Scientist: The target is cytochrome c-551, with this sequence: MPRRTMGLALYSALGALLCGYAQASEDLAKAKNCVMCHSVDKKILGPAFKDVAQKYAGQQGADVKLAEKVMKGGSGVWGTMVMPPNPQVSEAEAKQLVQWILSLK

The starting design is a minibinder of 94 residues: SRRRRRRRRMRRLMRRLRRVFRRQRRRFSRQKRRVVRQMIRLLQQIPVRLQEQVEEIAQHIIRVLENEEEPPTPQQLQQLLRVVEATLRQNQQQ

The two are predicted to dock like this:
Amino acid sequence: MPRRTMGLALYSALGALLCGYAQASEDLAKAKNCVMCHSVDKKILGPAFKDVAQKYAGQQGADVKLAEKVMKGGSGVWGTMVMPPNPQVSEAEAKQLVQWILSLK
Amino acid sequence: SRRRRRRRRMRRLMRRLRRVFRRQRRRFSRQKRRVVRQMIRLLQQIPVRLQEQVEEIAQHIIRVLENEEEPPTPQQLQQLLRVVEATLRQNQQQ
């Protein structure tokens, strides 16, 4: 077995896992109707998810703060449009969504 | 004169929303029609100082209702209703 091909196989397997996680999180955002107000690239009623990732890049505790905002709603950070509470989103689901959003570049 | 122009723009927008809903209502279930009527009723209660939010929300509702290729689900309309309700509640806190 050539040693260089072993590294390529490991890298491909890791890439496949990350793609599945991202796809599952996109499906969750759709299932929870986040896409009525958000998209990855463009503002709708709320900010684009990429803009959220950029704003909170490098902030410790952003995942916890944003997960709470998903569940309870909020306003002020992105202007006066209000994000309503989302009781249909569990804490685990909110954490999954926020981790995915913060990974967008 | 600016206030009068803004009020006319809002009236035109709300007339357009009602017209779009009237065209589409036969295609919607009773549940969907109920949610849209509630959104329209609540949008009319939001004061002029929040007119920019109302216009943005109403324009988006129009786009959603006019999308014949992907008609909205009741859950999607309910999510938009939550935005309208939160906007009205923002007014009551001030």

How does it sit on the target?

Colleague: Every structure and every shift in binding discussed here comes from computation, not from measurement. The binder lays its third and fourth helices against the target. On helix 3, Gln53 hydrogen-bonds to target Thr80, Glu56 forms a salt bridge with target Lys43, and Ile57 rests on target Leu45 and Met81. Further along, His60 hydrogen-bonds to the backbone of target Met36.

That methionine also meets binder Val64 and, from helix 4, Gln76, Gln79 and Leu80. Gln79 hydrogen-bonds to target Asn86 and Gln88, while binder Arg82, Val83, Ala86 and Gln90 cover the target loop around Val82 and Pro84.

Scientist: The first step changes isoleucine 57 to methionine on helix 3 and glutamine 76 to asparagine on helix 4. What happens?

Colleague: Predicted binding is about the same, so the starting design remains the current lead. Met57 lies against target Leu45 and Met81 as the isoleucine does, which suggests that a flexible hydrophobic chain can serve there. Asn76 stays on target Met36 and adds a hydrogen bond to target Asn33, with no net benefit for the pair.

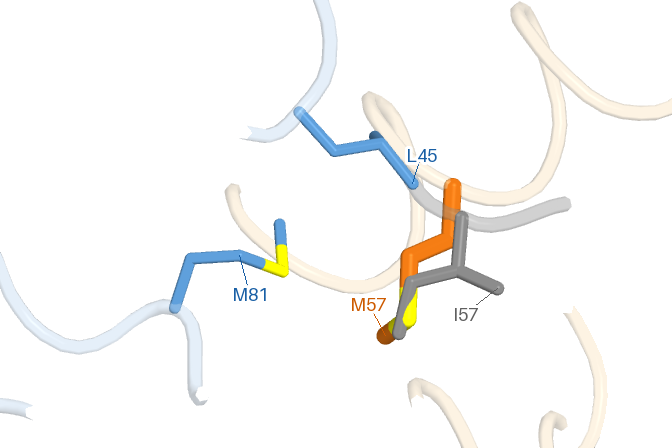
Isoleucine 57 to methionine beside target Leu45 and Met81, with the old side chain in gray, the new one in orange and target residues in blue. In every panel, a dashed line is a polar contact in that particular model; some don't hold up in repeat predictions, and the text doesn't count them.

Scientist: What about glutamine 79 to arginine with arginine 82 to tyrosine, both on helix 4?

Colleague: The predicted effect is strongly negative. Arg79 keeps the hydrogen bond to target Asn86 but loses the one to Gln88, and it leaves target Asn33 and Met36 for Pro84. Tyr82 touches target Pro85 as well as Pro84. Elsewhere, binder His60 gains contact with target Met36 as Val64 loses it, and binder Ala86 comes off Pro84. Arginine may be too long for the glutamine's niche, though either mutation could be responsible.

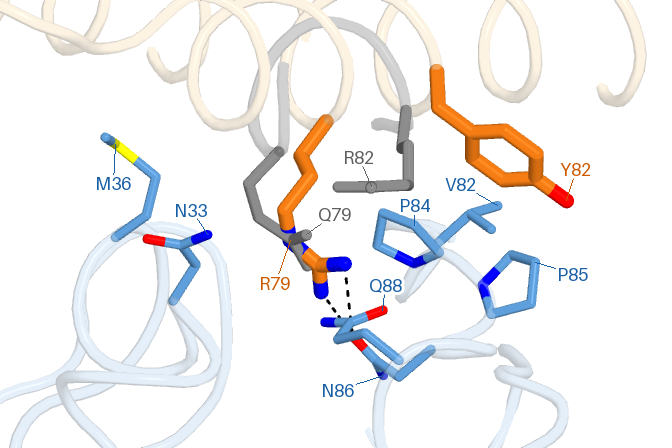
Glutamine 79 to arginine and arginine 82 to tyrosine, with target residues including Asn33, Met36, Pro84, Asn86 and Gln88.

Scientist: And glutamine 51 to phenylalanine plus isoleucine 62 to glutamate, on helix 3?

Colleague: They leave predicted binding essentially unchanged, and neither is kept. These positions make no lasting contact with the target before or after, which probably explains why such different chemistry is tolerated.

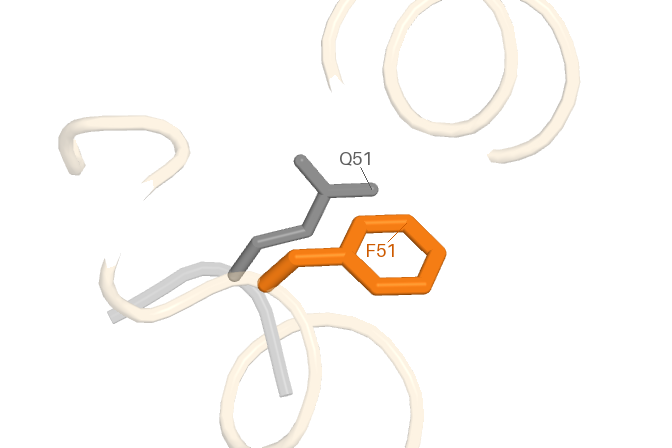
Glutamine 51 to phenylalanine, with no target residue near enough to draw.

Scientist: On helix 4, how do arginine 82 to isoleucine and valine 83 to leucine fare?

Colleague: Predicted binding is reduced. Both positions still touch target Pro84, and Leu83 now reaches target Met81 and Val82 too. However, binder Ala86 and Gln90 lose target Val82, and binder Gln79 loses target Met36. The larger leucine may gain its contacts by holding its neighbours away, but its effect cannot be separated from that of losing the arginine.

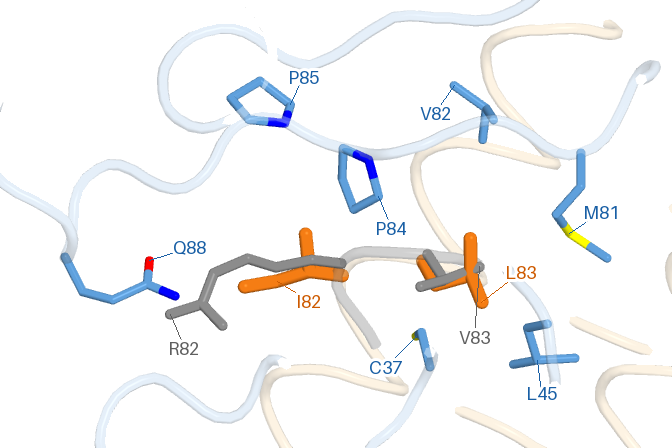
Valine 83 to leucine and arginine 82 to isoleucine, with target residues including Met81, Val82 and Pro84.

Scientist: Suppose we change glutamine 53 to histidine and arginine 82 to histidine, one on each of those helices?

Colleague: That has a negative predicted effect. His53 preserves the hydrogen bond to target Thr80 and the contact with Met81, and also leans on Thr80. His82 stays against target Pro84. The contacts do not explain the decline.

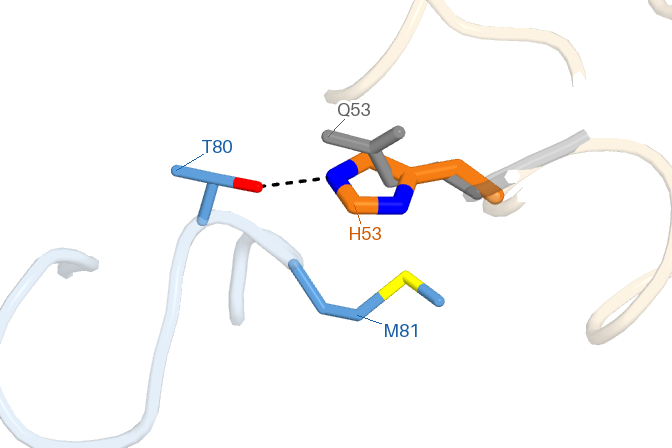
Glutamine 53 to histidine beside target Thr80 and Met81.

Scientist: What comes of glutamine 76 to alanine and alanine 86 to asparagine, along helix 4?

Colleague: Predicted binding falls sharply. Ala76 still touches target Met36, but binder Gln79 no longer does. The binder's new Asn86 retains target Val82 and loses Pro84. A larger, polar amide plausibly suits that nonpolar surface less well than alanine's methyl group, although shortening residue 76 may contribute.

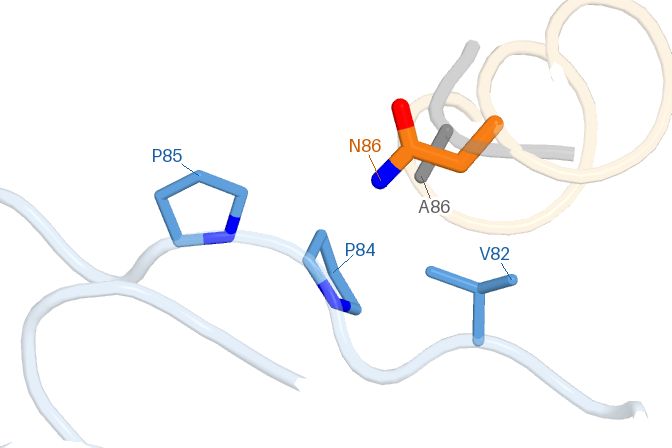
Alanine 86 to asparagine near target Val82, Pro84 and Pro85.

Scientist: The next step pairs isoleucine 57 to leucine, on helix 3, with asparagine 91 to aspartate, on helix 4. What is the result?

Colleague: The predicted effect is negative. Leu57 meets the same target residues as isoleucine, Leu45 and Met81, and binder position 91 has no stable contact in either form. Altered branching or the added charge could matter, but the contacts reveal no cause.

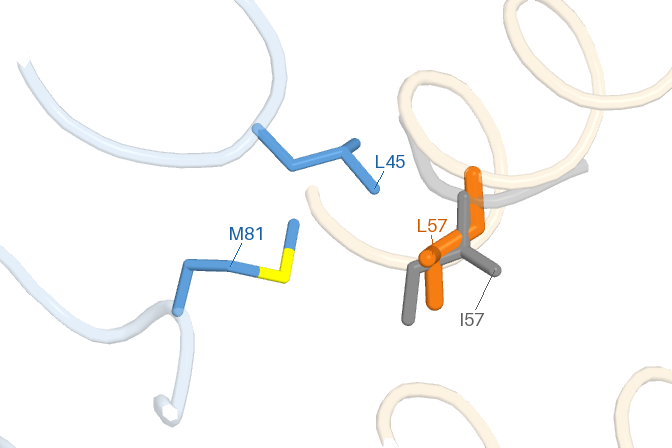
Isoleucine 57 to leucine next to target Leu45 and Met81.

Scientist: How about valine 64 to arginine on helix 3, with glutamine 79 to histidine on helix 4?

Colleague: Together they greatly reduce predicted binding. Arg64 remains on target Met36 and adds a hydrogen bond to the backbone of target Val35. His79 still lies against target Asn33 and Met36, but the hydrogen bonds to Asn86 and Gln88 are gone. Its rigid ring may be unable to place polar atoms where glutamine does, and the new bond from Arg64 does not rescue the pair.

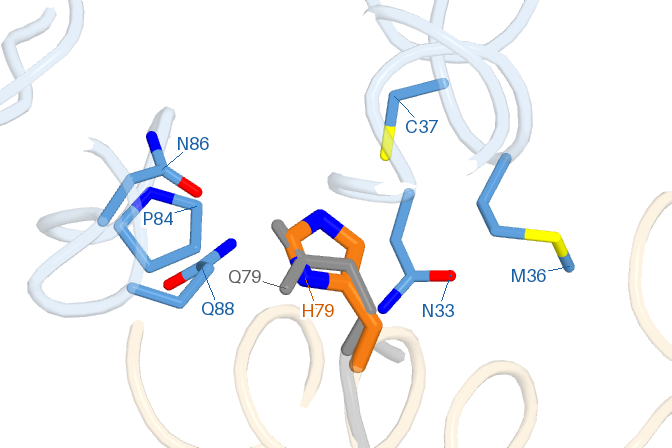
Glutamine 79 to histidine among target residues including Asn33, Met36, Asn86 and Gln88.

Scientist: What do leucine 80 to lysine and arginine 82 to serine do on helix 4?

Colleague: Their predicted effect is strongly negative. In the current lead, Leu80 sits on target Met36 and Arg82 on target Pro84. The variant cannot be placed reliably on the target, so its contacts are unknown. A charge beside methionine and a much shorter chain beside proline could both undermine nonpolar packing.

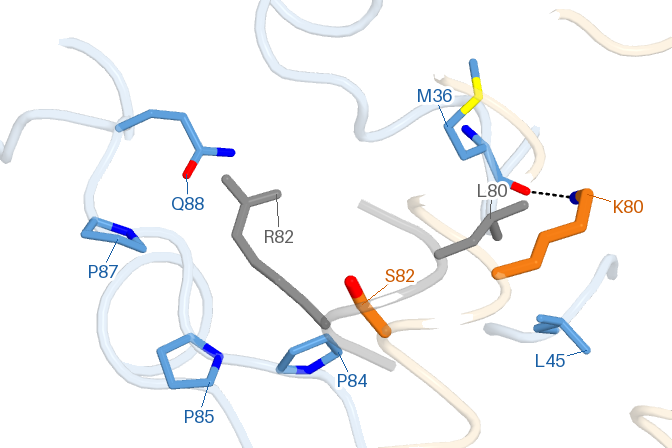
Leucine 80 to lysine and arginine 82 to serine, with target residues including Met36 and Pro84.

Scientist: On the same helix, what follows from glutamine 79 to glutamate and arginine 89 to glutamine?

Colleague: Predicted binding is much reduced. Glu79 keeps its place against target Asn33 and Met36 but forms neither hydrogen bond to Asn86 or Gln88. Glutamate has nearly glutamine's shape, yet it is charged and lacks the amide's hydrogen-bond donor. That seems the likelier cause, since binder position 89 has no persistent contact either way, though both mutations make the binder's charge less positive.

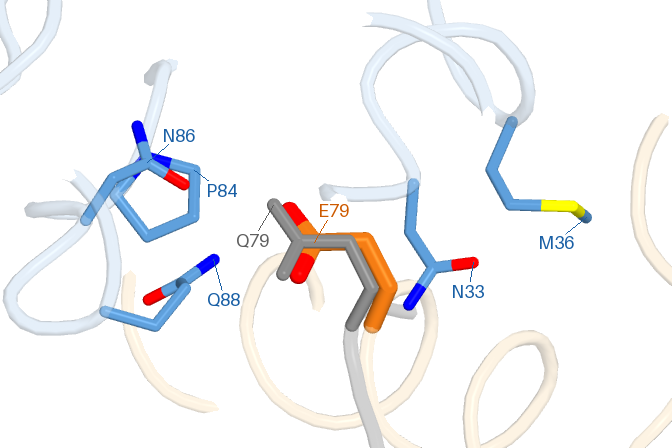
Glutamine 79 to glutamate with target Asn33, Met36, Pro84, Asn86 and Gln88.

Scientist: And glutamine 51 to asparagine with glutamine 53 to aspartate, on helix 3?

Colleague: Predicted binding is improved, and this variant becomes the current lead. Asp53 keeps the hydrogen bond to target Thr80 and the contact with Met81, while also settling against Thr80 and hydrogen-bonding to the Met81 backbone. A short carboxylate may be well placed to accept hydrogen bonds from this loop. Binder position 51 still has no lasting contact, so Asp53 is the more plausible contributor, but no variant isolates it.

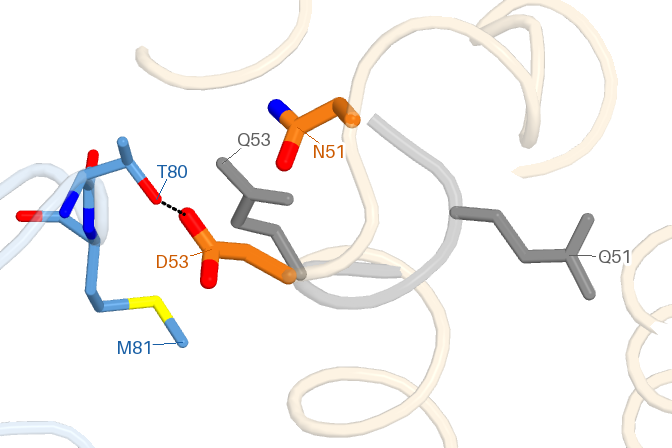
Glutamine 53 to aspartate and glutamine 51 to asparagine, with target Thr80 and Met81.

Scientist: From there, what about histidine 60 to arginine on helix 3 and glutamine 90 to histidine on helix 4?

Colleague: The predicted effect is positive, so both mutations join the current lead. Like the histidine, Arg60 hydrogen-bonds to the backbone of target Met36 and lies along target Ile44 and Leu45. His90 stays on target Val82 but lacks a hydrogen bond to target Ser75 that Gln90 makes in the preceding lead. Binder Asp53 also loses its bond to the target Met81 backbone. These contacts do not account for the gain, although arginine's long stem and hydrogen-donating tip seem suited to its site.

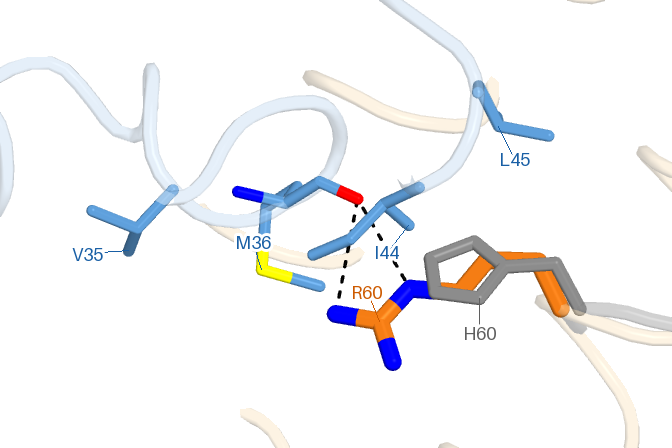
Histidine 60 to arginine beside target Val35, Met36, Ile44 and Leu45.

Scientist: What happens with arginine 60 to serine, together with glutamine 75 to glutamate on helix 4?

Colleague: Predicted binding drops far below that of the current lead. Ser60 touches only target Leu45, giving up Ile44 and the hydrogen bond to the Met36 backbone. Binder residue 75 merely grazes target Asn33 in both forms. Serine is probably too short to span the site, though the added negative charge at 75 may play a part.

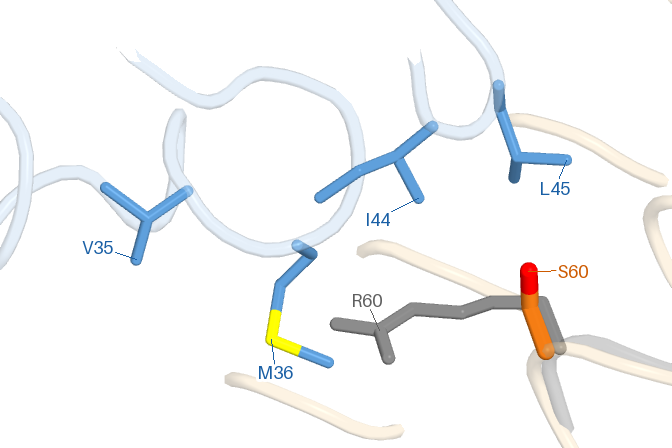
Arginine 60 to serine beside target Val35, Met36, Ile44 and Leu45.

Scientist: How do leucine 42 to alanine, on helix 2, and glutamate 70 to asparagine, in a loop, turn out?

Colleague: The predicted effect is roughly neutral, and the current lead stands. Neither position engages the target consistently, before or after. Binder Asp53 regains its bond to the target Met81 backbone while binder Ala86 loses target Val82. Those shifts may offset each other or simply matter little.

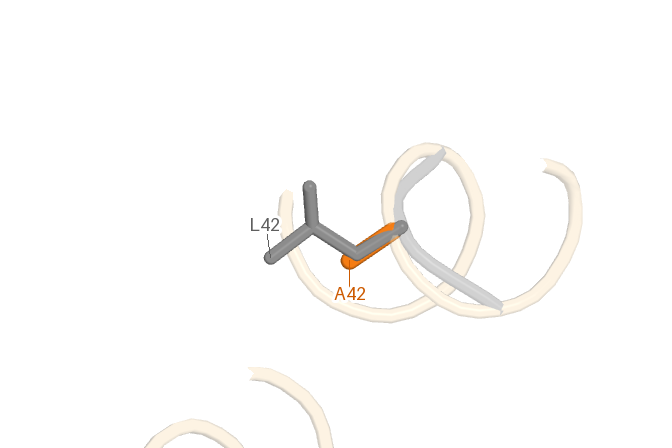
Leucine 42 to alanine, with no target residue close enough to show.

Scientist: On helix 3, what of aspartate 53 to glutamate and isoleucine 57 to arginine?

Colleague: There is a large reduction in predicted binding. In the current lead, Asp53 hydrogen-bonds to target Thr80, and Ile57 covers target Leu45 and Met81. No trustworthy arrangement emerges for the variant, so any explanation is tentative. Arginine would bring a charge onto a hydrophobic patch, and glutamate would push the carboxylate further out.

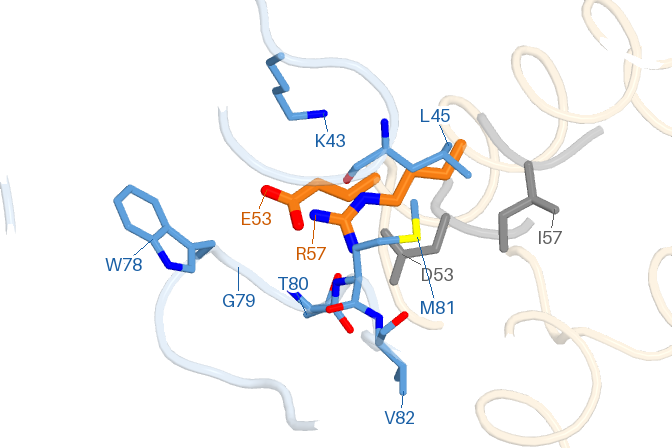
Isoleucine 57 to arginine and aspartate 53 to glutamate, overlaid on the earlier design's pose, with target residues including Lys43, Leu45, Thr80 and Met81.

Scientist: And glutamate 56 to aspartate on helix 3, with glutamine 79 to asparagine on helix 4?

Colleague: This step has a strongly negative predicted effect. Asp56 loses the salt bridge to target Lys43 and only brushes that residue, Leu45 and Met81. Asn79 remains against target Asn33 and Met36 without the hydrogen bonds to Asn86 and Gln88. Each mutation keeps the functional group but removes a carbon from the chain, so lost reach is a likely explanation at either site.

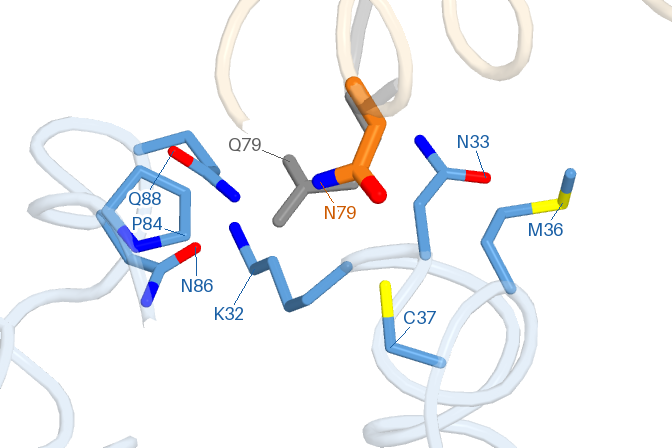
Glutamine 79 to asparagine among target residues including Asn33, Met36, Asn86 and Gln88.

Scientist: Which design comes out best overall?

Colleague: The one carrying glutamine 51 to asparagine, glutamine 53 to aspartate, histidine 60 to arginine and glutamine 90 to histidine. Its predicted binding is greatly improved over the start, and its interface is modelled with confidence. Its sequence is: SRRRRRRRRMRRLMRRLRRVFRRQRRRFSRQKRRVVRQMIRLLQQIPVRLNEDVEEIAQRIIRVLENEEEPPTPQQLQQLLRVVEATLRHNQQQ

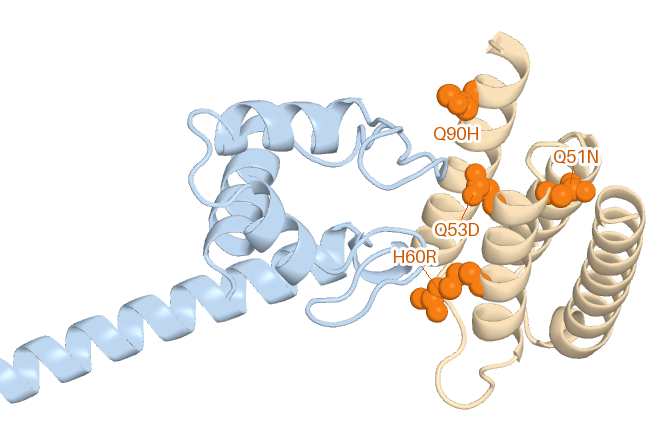
The whole final complex, with the target in pale blue, the binder in pale orange and side chains that differ from the start as orange spheres.

Scientist: So what does this target want from a binder?

Colleague: The predictions favor nonpolar packing combined with polar groups of suitable reach. On binder helix 3, that means aspartate at 53 for target Thr80, glutamate at 56 for target Lys43, and arginine at 60 to bond with the target Met36 backbone while covering Ile44 and Leu45. Isoleucine at 57 suits target Leu45 and Met81. Methionine appears tolerated there, but the leucine variant fares worse, so hydrophobicity alone may not suffice.

On helix 4, they favor glutamine at 79, bonding to target Asn86 and Gln88. Every variant that replaces it loses one or both bonds and has much weaker predicted binding. They also favor keeping binder Val64 and Leu80 on target Met36, and compact Val83 and Ala86 on the target loop around Pro84, with His90 on target Val82. Every variant lacking binder Arg82 does worse too, even where the Pro84 contact survives.

Because the mutations come in pairs, these preferences for single positions remain inferences. The predictions argue against shortening binder residues 56, 60 or 79, putting charge at 57 or 80, and adding bulk at 83 or 86.